Mutations in an antibody Fv modelled against YcfA

The target was the bacterial putative RNA-binding protein YcfA, of the HicA-like mRNA interferase family.

Target sequence: MSNISVLKPQEVVRILENLGFVEVRQKGSHKQFRHQDGRGTTVPFHKSRDISPRLLRQIANDIGLSVEEMLESQ

Starting antibody Fv, numbered sequentially along each chain: VH: QVQLVQSGAEVKKPGASVKVSCKGSGYSYKVFIDHWVRQAPGQRLEWIGEIMRGNGKTKYNQKFKGRVTLTVDISASTAYMELSSLRSEDTAVYYCARSGLNKKKLKQIWGQGTLVTVSS VL: DVVMTQSPLSLPVTPGEPASISCRSSQSVTDSKGNSFLNWYLQKPGQSPQLLIYGASKRASGVPDRFSGSGSGTDFTLKISRVEAEDVGVYYCMQTLQEPRTFGQGTKVEIK

All structures and outcomes described here were predicted by computation, and none was measured.

The first variant had serine in place of light-chain Asp31, which lay against target Val24. The mutation was computed to be favorable and entered the baseline. Serine kept the contact, and light-chain Leu97 now met Val24 too. The gain may have come from removing a negative charge beside a hydrophobic side chain and near target Glu23.

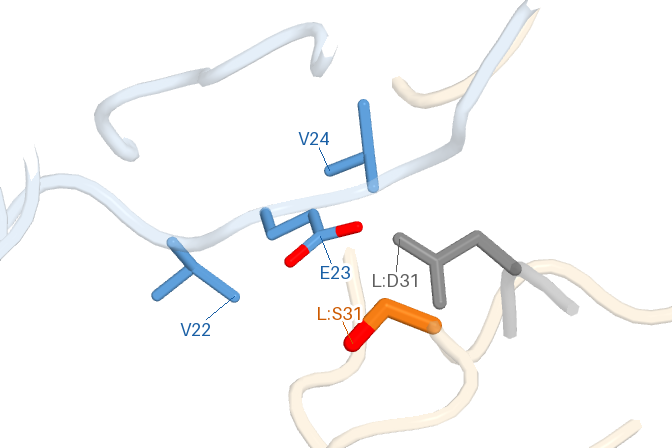
Serine (orange) in place of light-chain Asp31 (gray), with target Val22, Glu23 and Val24 (blue). The close-ups each come from a single predicted structure, whose polar contacts are dashed; some don't hold up in repeat predictions, and the text doesn't count them.

Serine in place of heavy-chain Lys103 was combined with phenylalanine in place of light-chain Leu97 and aspartate in place of light-chain Glu99. Only Leu97 had held steady contacts, touching target Val24 and making a backbone hydrogen bond to Arg34. The combination was computed to be unfavorable. Phenylalanine preserved both contacts and aspartate formed a salt bridge with target Arg34, but heavy-chain contacts were rearranged, with losses at target Gly38 and Arg39. No single mutation could be blamed.

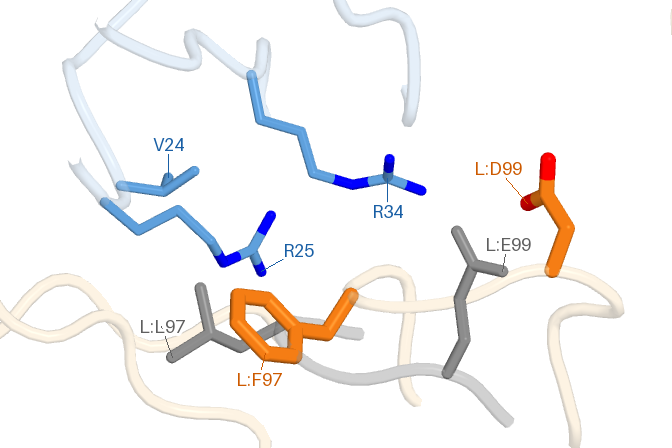
Phenylalanine and aspartate in place of light-chain Leu97 and Glu99, with target Val24, Arg25 and Arg34.

Tyrosine was tried in place of heavy-chain Gly54, which had no consistent contact with the target. The computed effect was neutral, and the baseline stood. The ring only grazed target Gly64, probably burying too little surface to matter.

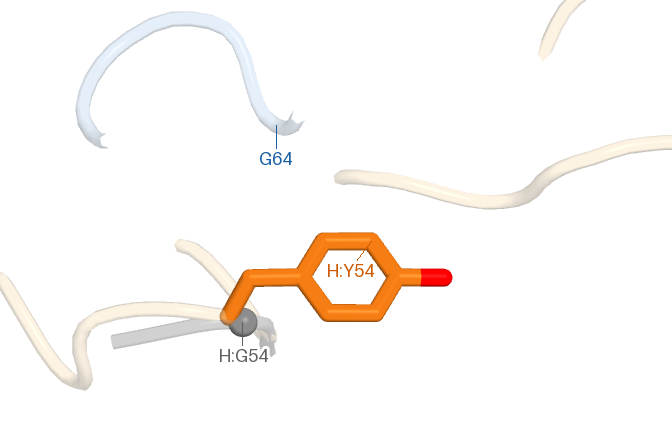
Tyrosine in place of heavy-chain Gly54, with target Gly64.

Another variant had tyrosine in place of light-chain Phe37, whose ring rested against target Val24, Arg34 and Gln36. This was computed to be strongly unfavorable. Tyrosine retained those contacts and added a hydrogen bond to the Arg34 backbone, so the contacts did not explain the loss. Possibly the bond failed to repay the cost of stripping water from the hydroxyl and fitting it into the interface.

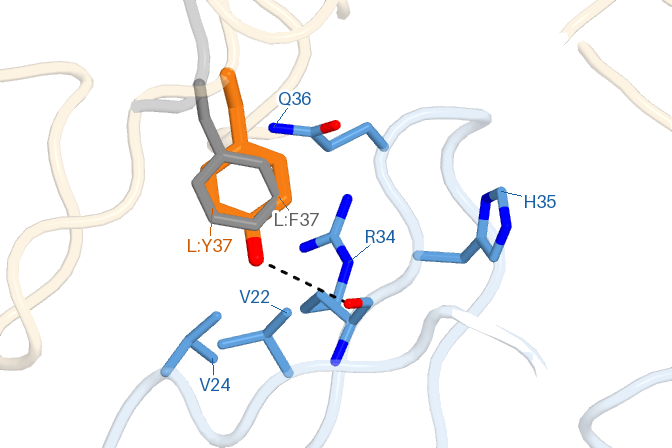
Tyrosine in place of light-chain Phe37, with target Val24, Arg34 and Gln36.

Next came tyrosine in place of heavy-chain Leu106, asparagine in place of light-chain Ser31 and alanine in place of light-chain Gly55. The leucine had touched target Asp37, the serine Val24 and the glycine, faintly, Gln36. Together the mutations were computed to be highly unfavorable. Tyrosine lay against target His35 and Gln36, hydrogen-bonding to the latter, while asparagine stayed on Val24 and alanine had no steady partner. Heavy-chain Lys57 lost its salt bridge to target Asp62, heavy-chain Leu101 left His35, and light-chain Ser36 lost its backbone hydrogen bond to Gln36. The bulky tyrosine may have displaced its neighbors, though it was not tested alone.

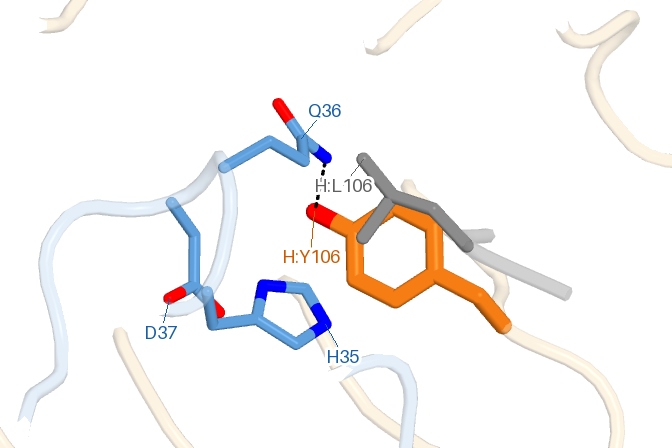
Tyrosine in place of heavy-chain Leu106, with target His35, Gln36 and Asp37 and the old binder overlaid on the new pose.

Threonine in place of heavy-chain Ser28 accompanied tyrosine in place of heavy-chain Gly54 and glutamate in place of light-chain Ser32. None of the original residues had steadily engaged the target. The variant was computed to be comparable to the baseline and was not kept. Tyrosine again brushed target Gly64 and the others remained free, which probably explained the tolerance.

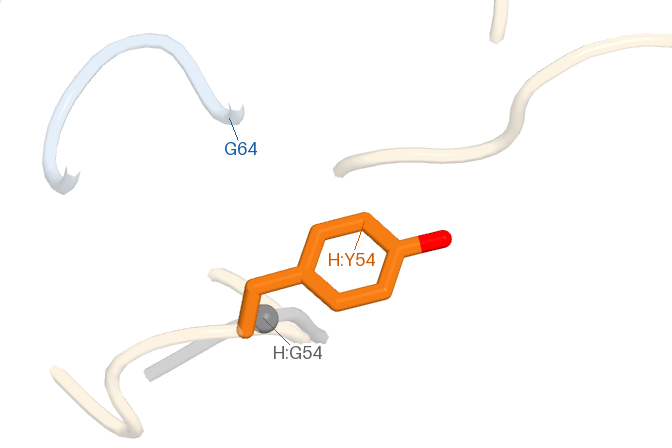
Tyrosine in place of heavy-chain Gly54 in the combined variant, with target Gly64.

Glycine went in place of heavy-chain Asn102, a loop residue with no regular target partner. This too was computed to be neutral and was left out. Glycine made no steady contact either, suggesting that the side chain contributed little to recognition.

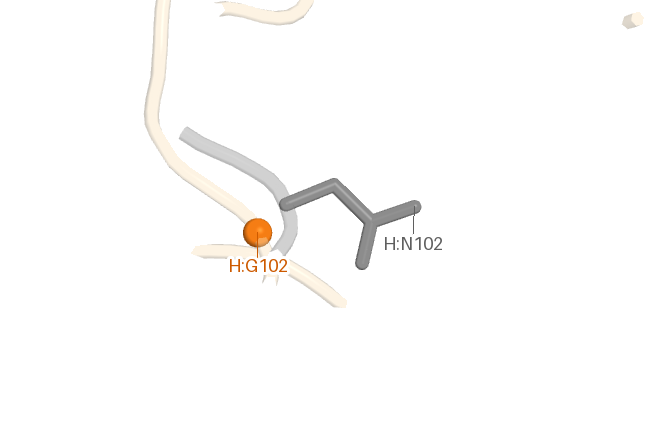
Glycine in place of heavy-chain Asn102, with no target residue near enough to draw.

Alanine was then put in place of light-chain Ser31, which touched target Val24. Little change was computed, and serine stayed. Alanine maintained the contact, although light-chain Leu97 lost its backbone hydrogen bond to target Arg34. The hydroxyl thus seemed dispensable, supporting the idea that the earlier gain came from removing aspartate.

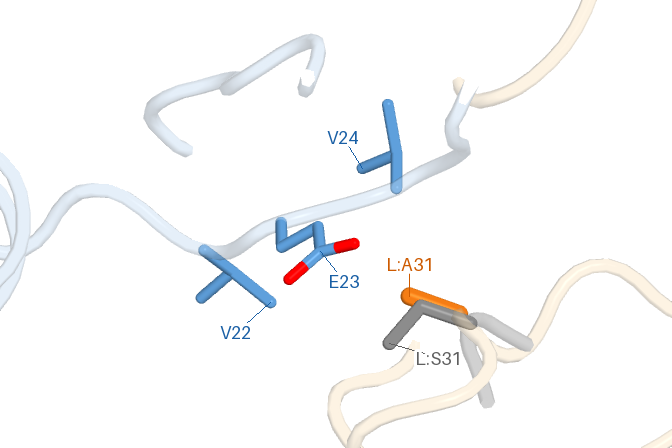
Alanine in place of light-chain Ser31, with target Val22, Glu23 and Val24.

Nearby, tyrosine was tried in place of light-chain Asn35, which sat against target Val22. The substitution was computed to be unfavorable. The larger ring met the same valine and found no new partner, leaving the decline without a clear explanation.

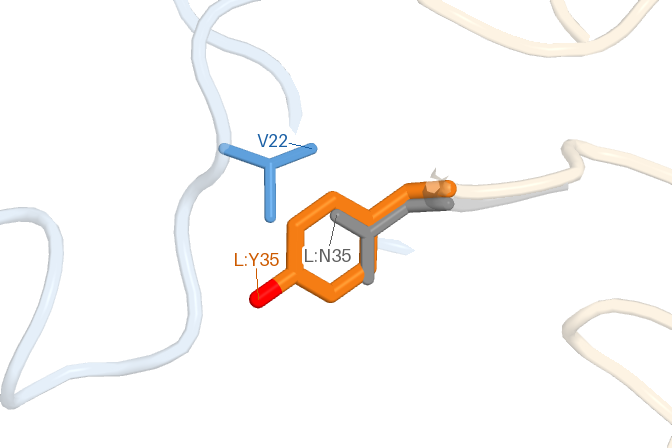
Tyrosine in place of light-chain Asn35, with target Val22.

Serine in place of light-chain Phe37 changed the residue spanning target Val24, Arg34 and Gln36. The computed effect was strongly unfavorable. No reliable bound arrangement emerged, plausibly because a small polar side chain could not replace the ring's broad nonpolar surface.

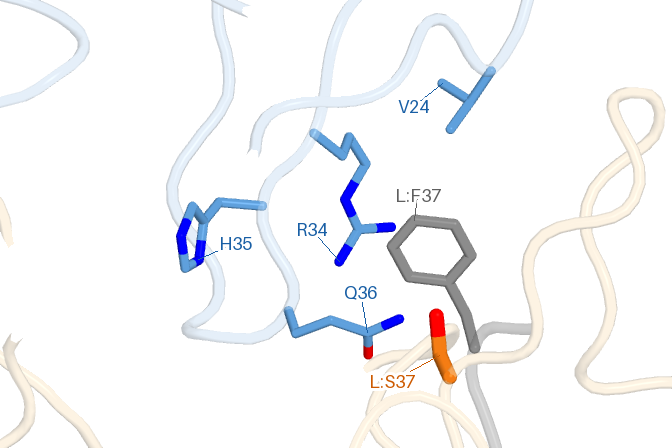
Serine in place of light-chain Phe37, with target Val24, Arg34 and Gln36.

Leucine was also tried in place of light-chain Phe37, facing the same target residues. It was computed to be markedly unfavorable. Leucine reached Val24 and Arg34 but not Gln36, which also lost its hydrogen bond with light-chain Ser36, and heavy-chain Ile33 left target Arg39. Hydrophobicity alone was apparently insufficient.

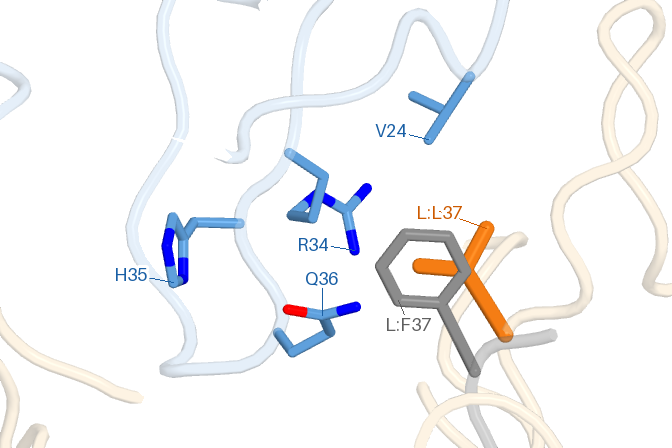
Leucine in place of light-chain Phe37, with target Val24, Arg34 and Gln36.

One variant carried arginine in place of heavy-chain Leu106, aspartate in place of light-chain Lys33 and asparagine in place of light-chain Tyr54. The leucine had contacted target Asp37, the lysine had skimmed Val22 and Glu23, and the tyrosine had leaned on Gln36. The set was computed to be highly unfavorable, and the complex could not be modelled with confidence. Repulsion between aspartate and target Glu23 was one possible cause, and lost packing at the other sites another.

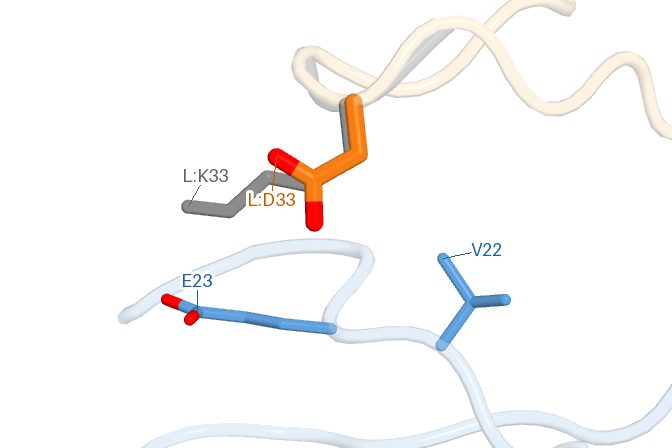
Aspartate in place of light-chain Lys33, overlaid on the earlier design's pose, with target Val22 and Glu23.

Isoleucine was placed at light-chain position 37, in place of the phenylalanine that met target Val24, Arg34 and Gln36. A strongly unfavorable result was computed. Isoleucine made only glancing contact with target Val22 and Gln36, and a salt bridge gained between light-chain Lys33 and target Glu23 did not compensate. Its branched shape probably could not cover the same surface as a flat ring.

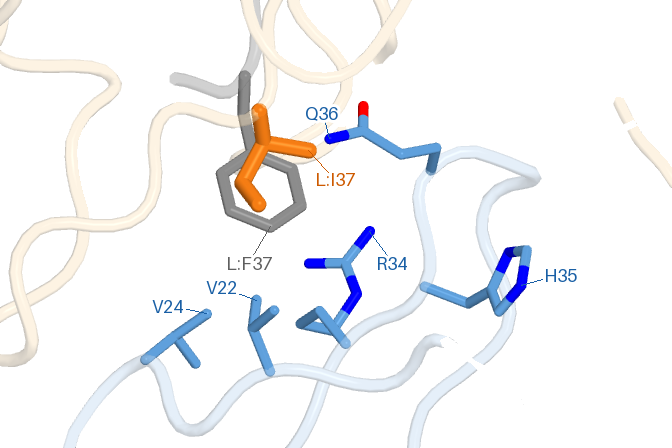
Isoleucine in place of light-chain Phe37, with target Val22, Val24, Arg34 and Gln36.

Proline was introduced in place of heavy-chain Phe32, which lay against target Arg39 and Gly64. The mutation was computed to be unfavorable. Proline scarcely reached Arg39, and the binder shifted. Heavy-chain Val31 picked up contacts with target Arg39, Gly64 and Leu65, while heavy-chain Ile33 left Gly38 and heavy-chain Met52 left Arg39. Either the missing aromatic ring or proline's constrained backbone could have been responsible.

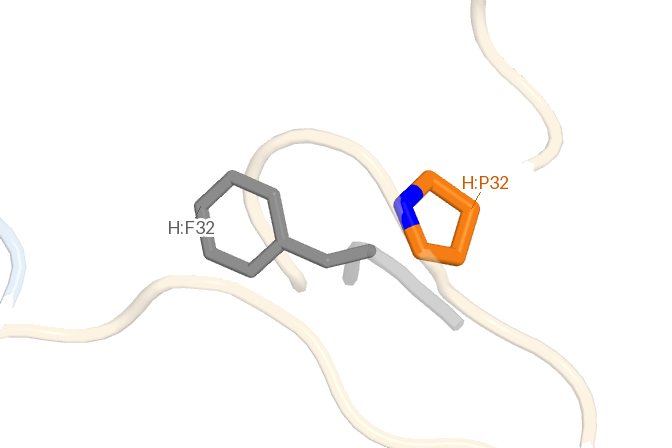
Proline in place of heavy-chain Phe32, with the old binder overlaid on the new pose and no target residue near enough to draw.

Threonine in place of heavy-chain Lys30 was joined by leucine in place of heavy-chain Ser99 and phenylalanine in place of light-chain Leu97. The lysine had hydrogen-bonded to the backbone of target Gly64, the serine had grazed Asp37, and Leu97 had engaged Val24 and Arg34. This variant was computed to be unfavorable. The new leucine settled against Asp37, but threonine lost the Gly64 bond, and phenylalanine kept only the backbone bond to Arg34. Those losses, or covering a carboxylate with a nonpolar group, might have contributed.

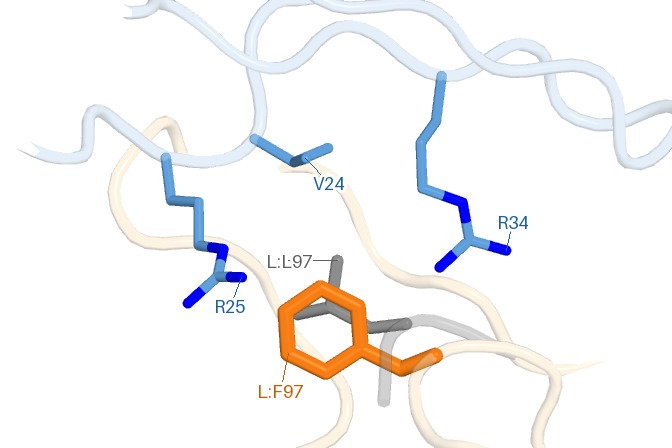
Phenylalanine in place of light-chain Leu97, with target Val24, Arg25 and Arg34.

Tryptophan alone was tried in place of light-chain Leu97, the partner of target Val24 and Arg34. It was computed to be roughly neutral, so leucine remained. Tryptophan kept the old contacts and also lay against target Arg25 and Arg34. Light-chain Ser32 gained a hydrogen bond to the Val24 backbone, and light-chain Lys33 a salt bridge to target Glu23. The site apparently had room for a large ring, but the added contacts brought no predicted benefit.

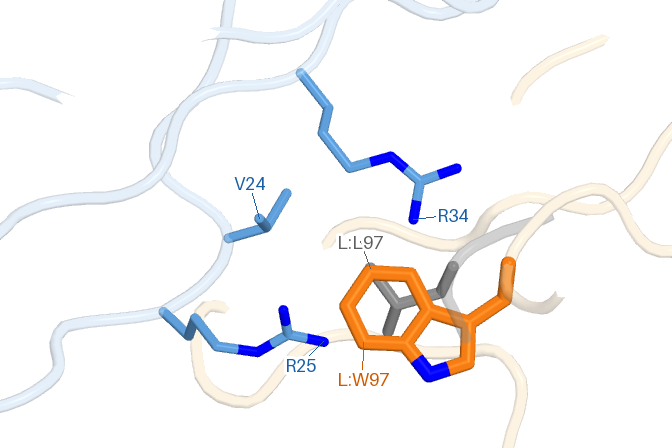
Tryptophan in place of light-chain Leu97, with target Val24, Arg25 and Arg34.

Valine in place of heavy-chain Phe32 was combined with leucine in place of light-chain Phe37 and tryptophan in place of light-chain Tyr54. On the target, Phe32 had covered Arg39 and Gly64, Phe37 had covered Val24, Arg34 and Gln36, and Tyr54 had shared Gln36. The outcome was computed to be strongly unfavorable. The binder moved, valine had no steady contact, and leucine and tryptophan met only Gln36. This leucine had been very costly alone and could have accounted for much of the loss.

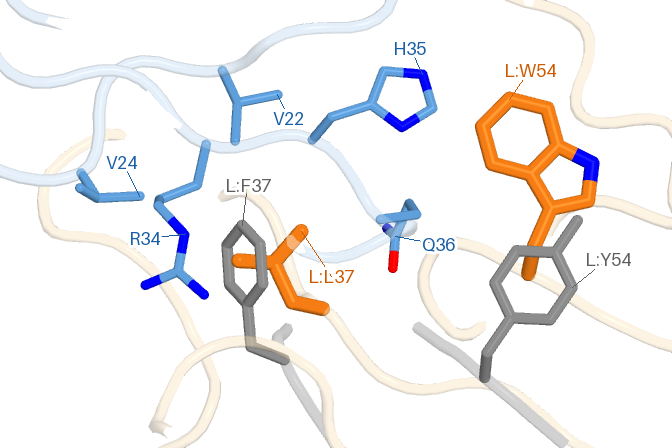
Leucine and tryptophan in place of light-chain Phe37 and Tyr54, with target Val24, Arg34 and Gln36.

A heavy-chain variant had proline in place of Val31, tyrosine in place of Gly54 and serine in place of Lys103, none of which had steadily touched the target. It was computed to be favorable and became the baseline. Tyrosine skimmed target Gly64, while proline and serine made no regular contact. Heavy-chain Lys59 no longer sat near target Arg34, and light-chain Leu97 lost its backbone bond to that arginine. Reduced repulsion or a stiffer loop may have helped, but Lys59 had also moved away in variants that brought no gain. The contacts did not settle the cause, and no one mutation could be credited.

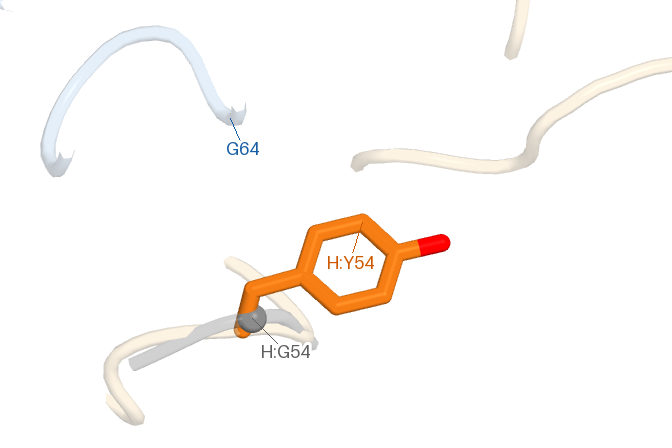
Tyrosine in place of heavy-chain Gly54 in the variant with three heavy-chain mutations, with target Gly64.

That last variant was the best design overall, computed to be far more favorable than the start, with a confidently predicted interface. It carried light-chain Ser31 and heavy-chain Pro31, Tyr54 and Ser103.

Final sequence: VH: QVQLVQSGAEVKKPGASVKVSCKGSGYSYKPFIDHWVRQAPGQRLEWIGEIMRYNGKTKYNQKFKGRVTLTVDISASTAYMELSSLRSEDTAVYYCARSGLNSKKLKQIWGQGTLVTVSS VL: DVVMTQSPLSLPVTPGEPASISCRSSQSVTSSKGNSFLNWYLQKPGQSPQLLIYGASKRASGVPDRFSGSGSGTDFTLKISRVEAEDVGVYYCMQTLQEPRTFGQGTKVEIK

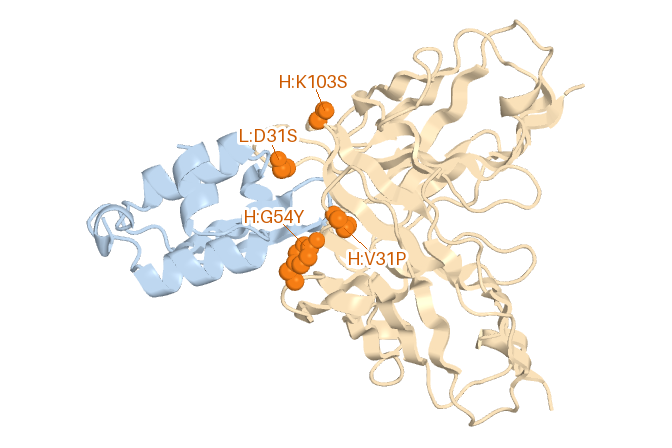
The final complex, with the target pale blue, the binder pale orange and side chains differing from the start as orange spheres.

Above all, the predictions favored phenylalanine at light-chain position 37, presenting a flat, nonpolar ring to target Val24, Arg34 and Gln36. Tyrosine, serine, leucine and isoleucine all fared much worse there. Nearby, the predictions favored a small, uncharged residue at light-chain position 31 and asparagine over tyrosine at 35, while position 97 accepted leucine or tryptophan.

The predictions also favored keeping heavy-chain Phe32 against target Arg39 and Gly64. Heavy-chain Leu106 on target Asp37 and light-chain Tyr54 on Gln36 appeared worth preserving, though they were changed only in combinations. Heavy-chain Ile33, Met52 and Leu101 supplied further nonpolar contacts but were never varied. Several loop positions outside the steady interface tolerated change, and one combination of them helped. What the predictions discouraged was trading the established aromatic contacts away, or assuming that an extra hydrogen bond, salt bridge or larger ring would by itself improve a design.